# A nanobody on the uL18 strand surface: side chains at the interface

The target is the large ribosomal subunit protein uL18 from *Mycoplasmoides genitalium*, possibly one domain of it. The binder is a nanobody.

Target: MTRNDKRRIRHKRIVKKIRLTNLNNRVVLIVIKSLKNISVQAWDFSKNVVLTSSSSLQLKLKNGNKENAKLVGMDIATKLIKLNQKDVVFDTGGSKYHGRIAALAEGARAKGLNF

Starting binder: QVQLVESGGGLVQAGDSLRLSCAASGRTSSIYAMAWFRQAPGKEREFVAAILKYSGYTYYADSVRGRFTISKDNAKNTVNLRMNSLKSEDTAIYYCAARDPGDPEYRRPGQPIVYWGQGTQVTVSS

Backbone model:
């Protein structure tokens, strides 16, 4: 085993540990829908806290339709970027990935979240 | 309201395995995640593991990754924590927690509710 092989192996171990730690410490976006509104919470499970949230109610939007869901997605992403949280897990809460959920996700990605 | 009851704690030796269970009852339909936390003597309560109810996605603290496995049984409204290769540092009271994201129509939007169990003692002797 050459010196370069040993260095490359050590580097791979460091990168793998960082990736595993990041995956297990990623913020989770939980979407909550109702007939009238849509909300999203950004959870840090390692600290048992909600870091931030957004909703059609918080933004004083008329309803939680697709257009407003996209705005909610943009807002949560803006808030998370300010907290240096770009890599997240998007959890639909058992809902299919379409309609208002997909619009919220589109807005979040447009403002820089990676998922 | 949601009630959580932990079971399965006890005294074991280092290297042993132990299985904890948490049964949820009451208004469980809005619960989207369940978790385990622990508190060792003289320390703050710390996160151990979580599982999302619908997707089954799991999270682990670095200190237990590869040794502990969280799983769920939706039919019984239970969450289990299988603890392998136990160390004396795992000695703690283990708490089950359940997460309800709240009602966007009635409470302040996105205000979560966290329910806690009473805890079960795990003691790992050297």
């Amino acid at each position: 085993m050459t010196r370069n092989d040993k260095r490359r192996i050590r580097h791979k171990r460091i990168v793998k540990k960082i990736r595993l730690t990041n995956l297990n410490n990623r913020v989770v976006l939980i979407v909550i829908k109702s007939l009238k509104n849509i909300s999203v919470q950004a959870w840090d499970f390692s600290k048992n806290v909600v870091l931030t949230s957004s909703s059609s109610l918080q933004l004083k939007l008329k309803n939680g339709n697709k257009e407003n869901a996209k705005l909610v997605g943009m807002d949560i992403a803006t808030k998370l970027i300010k907290l240096n949280q770009k890599d997240v897990v998007f959890d639909t809460g058992g809902s299919k990935y379409h309609g208002r959920i997909a619009a919220l996700a589109e807005g979040a990605r447009a403002k820089g979240l990676n998922f | 309201q949601v009630q959580l009851v932990e079971s399965g704690g006890g005294l074991v030796q280092a290297g042993d395995s132990l299985r904890l269970s948490c049964a949820a009852s009451g208004r469980t339909s809005s619960i989207y995640a369940m978790a385990w936390f622990r508190q060792a003597p003289g320390k703050e309560r710390e996160f151990v593991a979580a599982i999302l109810k619908y997707s089954g996605y799991t999270y682990y603290a670095d200190s237990v990754r590869g040794r502990f496995t969280i799983s769920k049984d939706n039919a019984k409204n239970t969450v289990n924590l299988r603890m392998n290769s136990l160390k004396s540092e795992d000695t703690a009271i283990y708490y089950c927690a359940a997460r309800d994201p709240g009602d966007p129509e009635y409470r302040r939007p996105g205000q979560p509710i966290v329910y806690w169990g009473q805890g079960t003692q795990v003691t790992v002797s050297s």

Both chains are numbered sequentially as shown, not by an antibody scheme.

## The site

The target offers a mostly nonpolar strand surface, with V28, I30, I32, W43, F45 and V89 prominent, edged by polar and charged groups. In the starting pose, the binder's CDR2 covers the target's F45, with L52 also reaching D91, Y57 on V89 and Y54 on G93 and G94. CDR1 places Y32 on the target's I30 and W43. CDR3 runs from the target's W43 and N48 across I32 to S34 and N37.

Every structure and outcome here is computed by a prediction model; nothing has been tested at the bench. Each candidate is compared with the parent sequence, meaning the best design so far, and replaces it only if predicted to do better.

## CDR2 over F45, and the prolines of CDR3

The first candidate carries S55G/Y59L. With these mutations, the binder is predicted to bind the target far less tightly, so the parent sequence stays. In the parent, the binder's Y59 packs against the target's V28 and F45, while S55 only grazes D91. The model finds no reliable pose for the candidate. Leucine keeps some nonpolar character but loses the aromatic ring, a possible reason for the drop, though the two mutations are not separated.

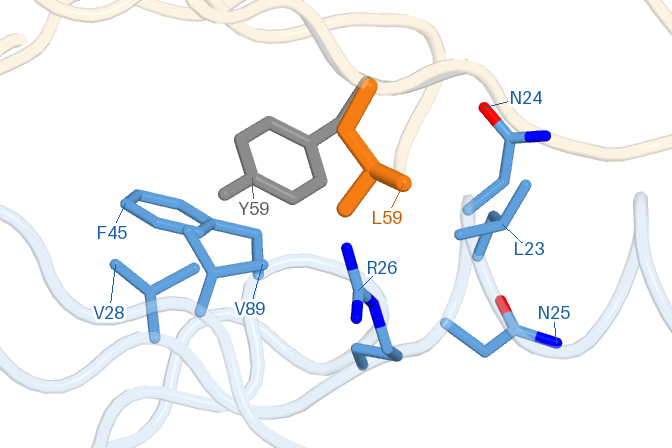
Y59L laid onto the earlier design's pose, with the old side chain gray, the new one orange and target residues, including V28, F45 and V89, blue. Dashes in these pictures mark polar contacts in a single prediction; a bond that most other predictions lack is treated as absent in the text.

Next comes L52D/P109F. If this pair is engineered into the binder, the target is predicted to find it a much looser partner, and the parent is kept. The binder's L52 sits on the target's F45 and D91; P109 touches S55 and Q58 and bonds to Q58 through its own backbone. No dependable pose emerges for the pair. An acid at 52 would bring negative charge near the target's D91, a likely penalty, but P109F may share the blame.

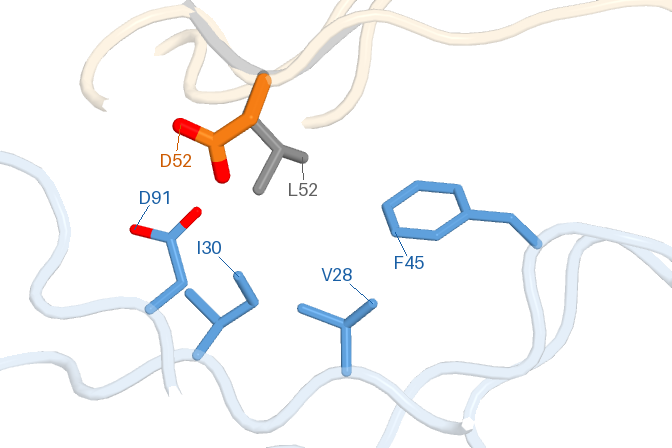
L52D laid onto the earlier design's pose, near the target's F45 and D91.

The third candidate is Y54S/P104V. This variant is expected to lose a great deal of affinity for the target, and the parent is unchanged. Before mutation, the binder's Y54 lies on the target's G93 and G94, and P104 packs on I32. The candidate's placement is too uncertain to give new contacts. Serine is much smaller than tyrosine and probably covers less of the glycine pair; the contribution of P104V cannot be told apart.

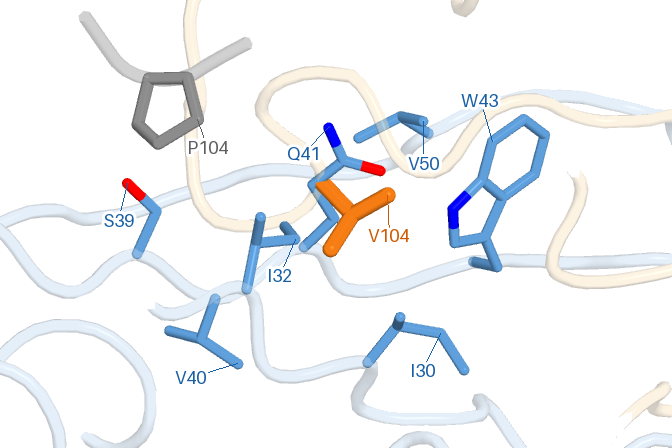
P104V laid onto the earlier design's pose, with the target's I30, I32 and Q41 among the residues drawn.

## CDR1 and CDR2 on the strands

Y32R is a single mutation in CDR1. With it, the binder is predicted to bind the target far less tightly, and the parent carries on. The binder's Y32 packs on the target's I30 and W43 and hydrogen-bonds to W43. With arginine, the model no longer commits to a pose. A plausible reason is that a positive charge fits poorly against this largely nonpolar patch.

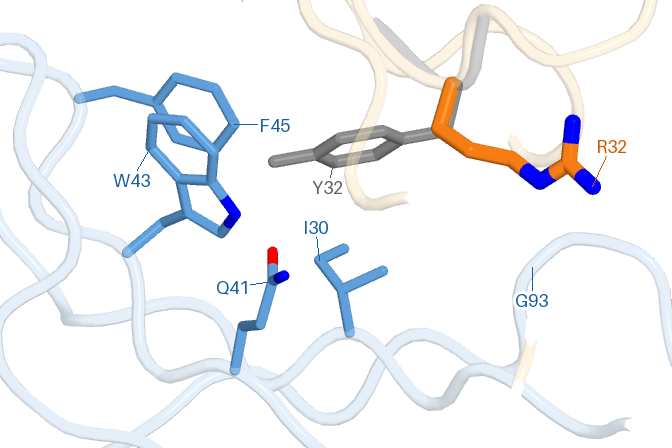
Y32R laid onto the earlier design's pose, beside the target's I30, W43 and G93.

L52Q/Y57S changes two CDR2 positions. If both are engineered into the binder, the target is predicted to find it a much looser partner, so the parent remains. The binder's L52 packs on the target's F45 and D91, and Y57 on V89. Neither replacement has a trustworthy modelled position. Both are more polar than the residues they replace, which probably suits F45 and V89 less well, but their effects come as one.

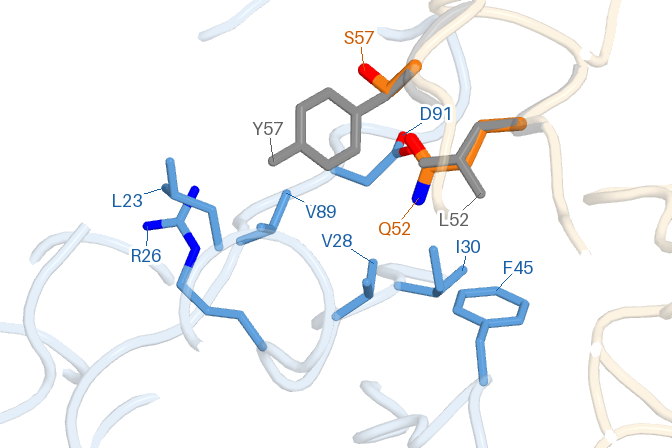
L52Q and Y57S laid onto the earlier design's pose, with the target's V28, F45, V89 and D91 among the residues drawn.

## CDR3 glycines and the CDR1–CDR2 tyrosines

G102D/G110L replaces two CDR3 glycines. This variant is predicted to lose affinity for the target, by a clear margin but less than the candidates so far, and the parent is retained. The binder's G102 makes only slight contact with the target's I32, and G110 with Q41. The candidate has no well-defined pose. Both mutations add bulk where there was no side chain, which may disturb a close fit, but the contacts do not show which matters more.

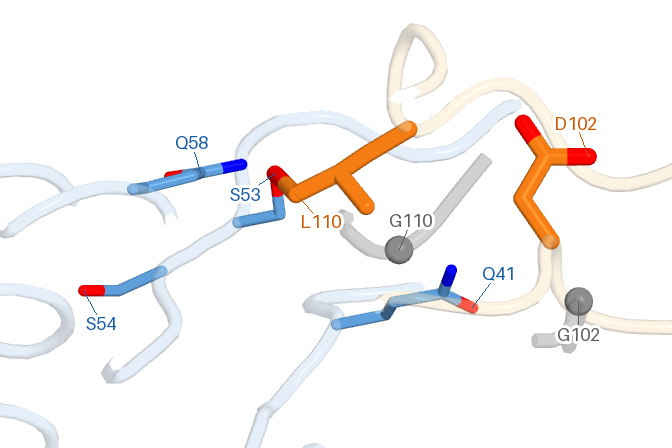
G110L and G102D, with the target's Q41, S53, S54 and Q58 drawn.

Y32F/Y54R returns to two tyrosines. With these mutations, the binder is predicted to bind the target far less tightly, and again the parent holds. The binder's Y32 contacts the target's I30 and W43, with a hydrogen bond to W43; Y54 covers G93 and G94. The model cannot place the candidate with confidence. Phenylalanine keeps the ring but lacks the hydroxyl, so a lost polar contact may contribute. Y54R changes at the same time, so the cause stays open.

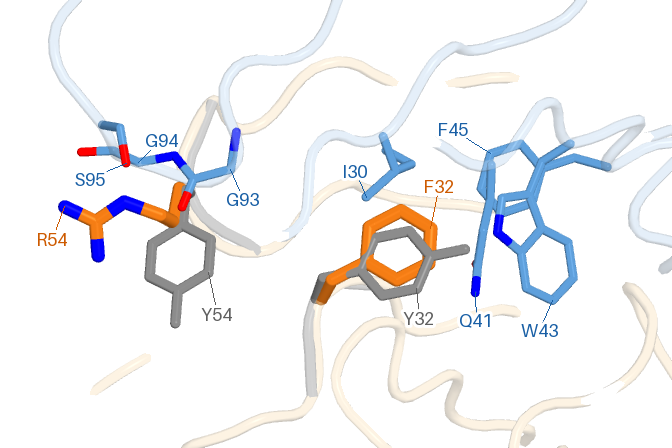
Y32F and Y54R laid onto the earlier design's pose, near the target's I30, W43, G93 and G94.

## CDR3 at W43, F45 and N48

R99F/V114T alters two CDR3 residues. If the pair is engineered into the binder, the target is predicted to find it a tighter partner, and it becomes the new parent sequence. The binder's R99 had packed on the target's W43 and N48 and hydrogen-bonded to N48. F99 packs on W43, F45 and N48, while T114 hydrogen-bonds to N48, which V114 only brushed. An aromatic side chain beside W43 and F45, with a polar one at N48, is a sensible match. Some contacts elsewhere disappear, including the binder's P109 backbone bond to the target's Q58. The gain belongs to the pair.

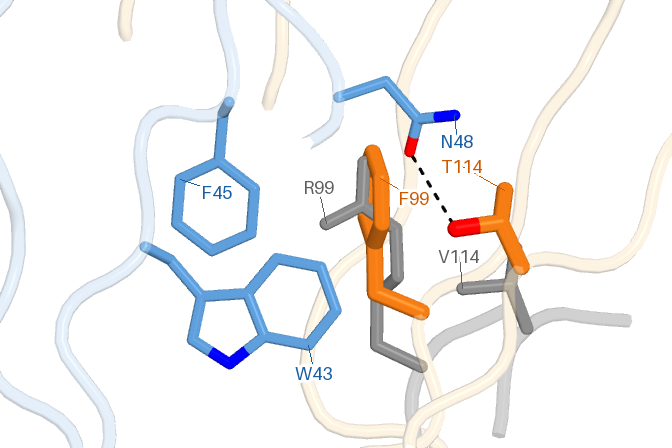
R99F and V114T beside the target's W43, F45 and N48.

Y54V/F99K is built on that new parent. This variant is expected to lose a great deal of affinity for the target, and the parent is not replaced. The binder's Y54 packs on the target's G93 and G94, and F99 on W43, F45 and N48. No firm pose is available for the candidate. Lysine puts a charge against two aromatic residues, a probable mismatch, although Y54V also removes a ring.

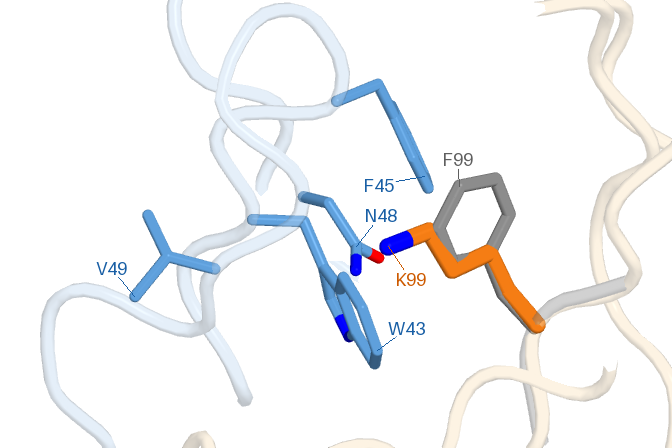
F99K laid onto the earlier design's pose, with the target's W43, F45, N48 and V49 drawn.

Y32L/F99L puts leucine at two aromatic positions. With these mutations, the binder is predicted to bind the target less tightly, a plain loss, so the parent stands. The binder's Y32 packs on the target's I30 and G93; L32 retains only a faint touch on I30. L99 still packs on W43 and F45 but no longer on N48, while the binder's Y57 gains L20. Leucine is nonpolar but has no ring, and the reduced coverage is consistent with the loss.

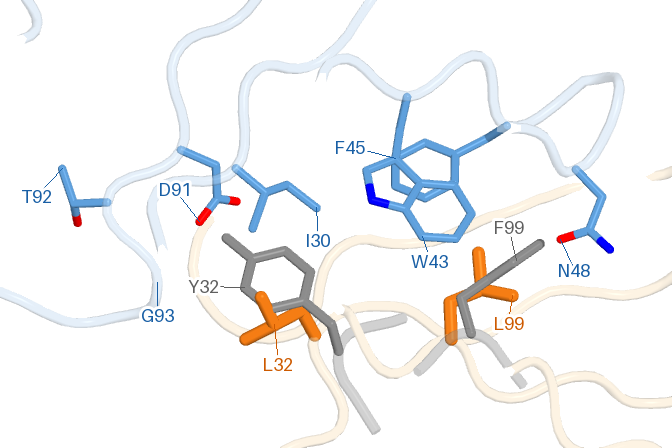
F99L and Y32L, with the target's I30, W43, F45, N48 and G93 among the residues drawn.

## The glycine pair and the polar end at S34

Y54H/E105D joins a CDR2 mutation to one in CDR3. If both are engineered into the binder, the target is predicted to find it a tighter partner, and they are carried forward. H54 keeps the packing of Y54 on the target's G93 and G94. E105 hydrogen-bonded to S34; D105 bonds to both S34 and N37 and packs on K36. The shorter acid appears to suit this polar, partly positive corner, but the improvement cannot be assigned to either mutation alone.

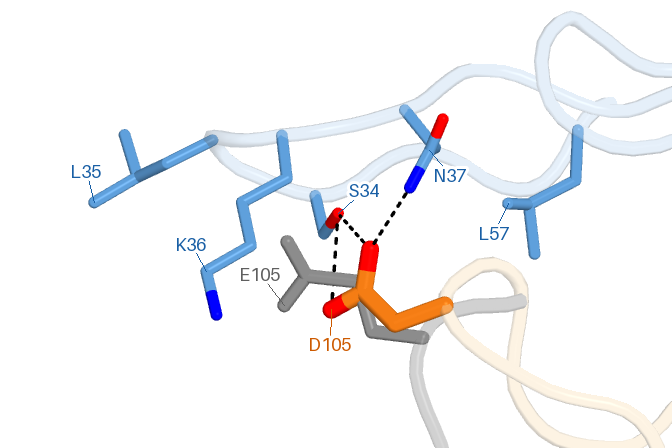
E105D beside the target's S34, K36 and N37.

## The edge at N25

Y59N changes one CDR2 residue. This variant is predicted to gain affinity for the target and becomes the parent sequence. The binder's Y59 had packed on the target's V28 and V89; N59 instead packs on N25 and hydrogen-bonds to it. The binder's L52 also gains V28. In exchange, Y32 loses its contact with the target's D91 and its bond to the backbone of G93, and S55 loses its bond to D91. A small polar side chain plausibly pairs well with the target's polar N25.

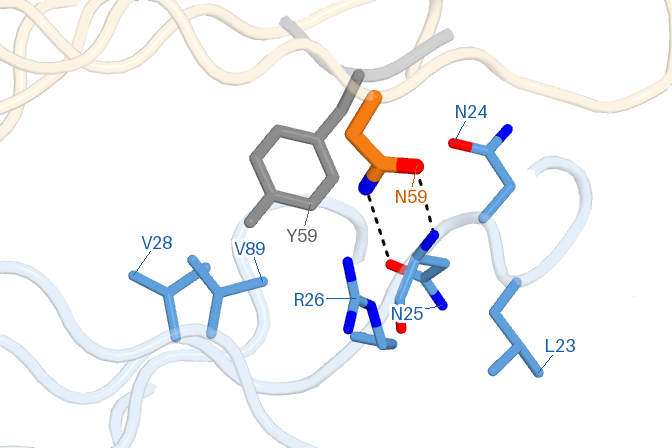
Y59N, with the target's N24, N25, V28 and V89 among the residues drawn.

## CDR2 at V89 and CDR3 along I32

Y57F/P104L comes next. With these mutations, the binder is predicted to bind the target far less tightly, leaving the parent in place. F57 keeps the packing on the target's V89. The binder's P104 had covered I32 and K33, whereas L104 sits on N37, I38 and S39. The binder's S55 also regains a bond to the target's D91. The shift away from I32 may be costly, but Y57F cannot be excluded as a contributor.

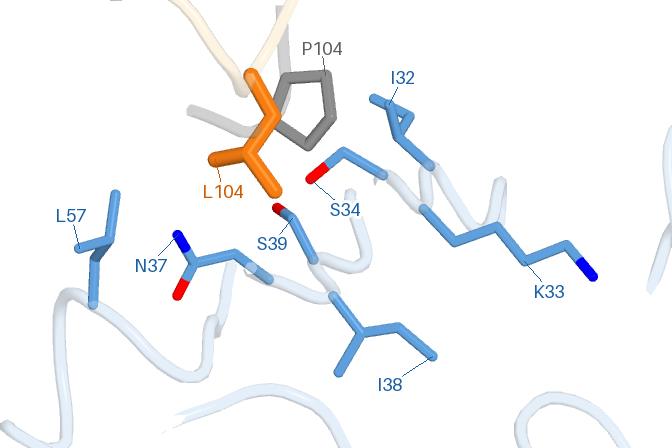
P104L, with the target's I32, K33, N37, I38 and S39 among the residues drawn.

P101W is a single mutation in CDR3. If it is engineered into the binder, the target is predicted to find it a much looser partner, and the parent is kept. W101 still packs on the target's I30 and I32, but the backbone bond from P101 to Q41 is gone. The binder's G110 backbone now bonds to Q41, and A50 packs on F45. Tryptophan's bulk may strain the fit; the listed contacts alone do not explain so large a loss.

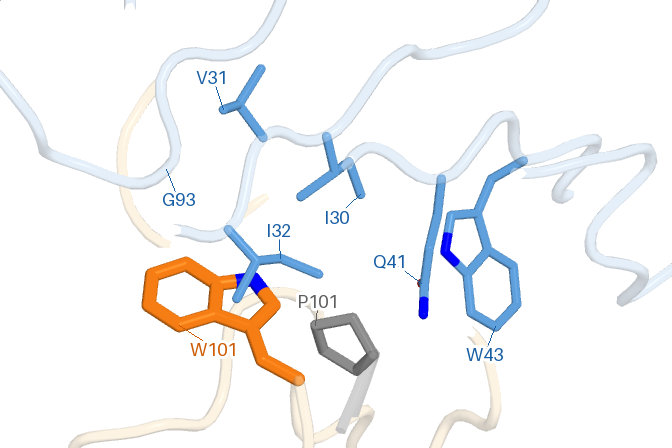
P101W beside the target's I30, I32, Q41 and W43.

## The centre at F45

A50K/F99L pairs CDR2 with CDR3. This variant is expected to lose a great deal of affinity for the target, so the parent is unchanged. The binder's A50 lightly touches the target's F45, and F99 packs on W43 and F45. The candidate yields no settled pose. A long, charged lysine is a poor match for the aromatic F45, a likely factor, but F99L removes a ring at the same time.

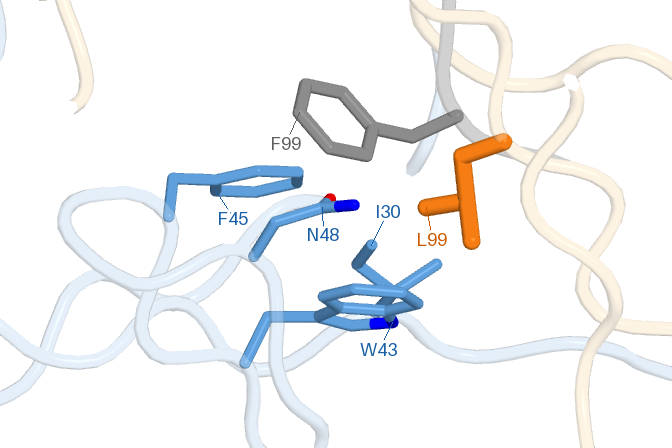
F99L, with the target's I30, W43, F45 and N48 drawn.

## The overall best design

The overall best is the parent sequence that came out of Y59N. It carries R99F, V114T, Y54H, E105D and Y59N, its modelled interface is confident, and it is predicted to bind far better than the starting binder.

Final binder: QVQLVESGGGLVQAGDSLRLSCAASGRTSSIYAMAWFRQAPGKEREFVAAILKHSGYTNYADSVRGRFTISKDNAKNTVNLRMNSLKSEDTAIYYCAAFDPGDPDYRRPGQPITYWGQGTQVTVSS

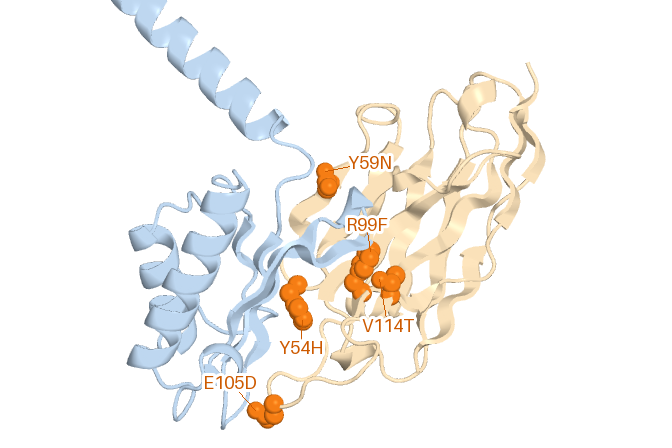
The whole final complex, with the target pale blue, the binder pale orange and the side chains that differ from the start shown as orange spheres.

## What this target wants from a binder

The predictions favor a nonpolar, partly aromatic centre. F99 on the target's W43 and F45 belongs to the best design, and lysine or leucine there appears only in weaker candidates, always with a second mutation. Y32 is best left as tyrosine: arginine alone is predicted to be very costly, and phenylalanine and leucine fare badly in pairs. L52 and Y57 also look worth keeping, as does a small residue at 50, though each was tested only in combination.

Around this centre, the side chain should match its neighbor. N59 suits the target's N25, the clearest single gain. T114 at N48 and D105 near S34, K36 and N37 look favorable, but each arrived with a partner. At 54, both residues found in successful designs, tyrosine and histidine, are aromatic; serine, arginine and valine appear only in losing pairs.

In CDR3, P101 should stay, since tryptophan alone is predicted to be very damaging. Keeping P104, P109, G102 and G110 is the cautious choice, with their separate roles unresolved. Above all, the predictions advise against placing charge on the nonpolar strands or adding bulk where CDR3 already fits closely.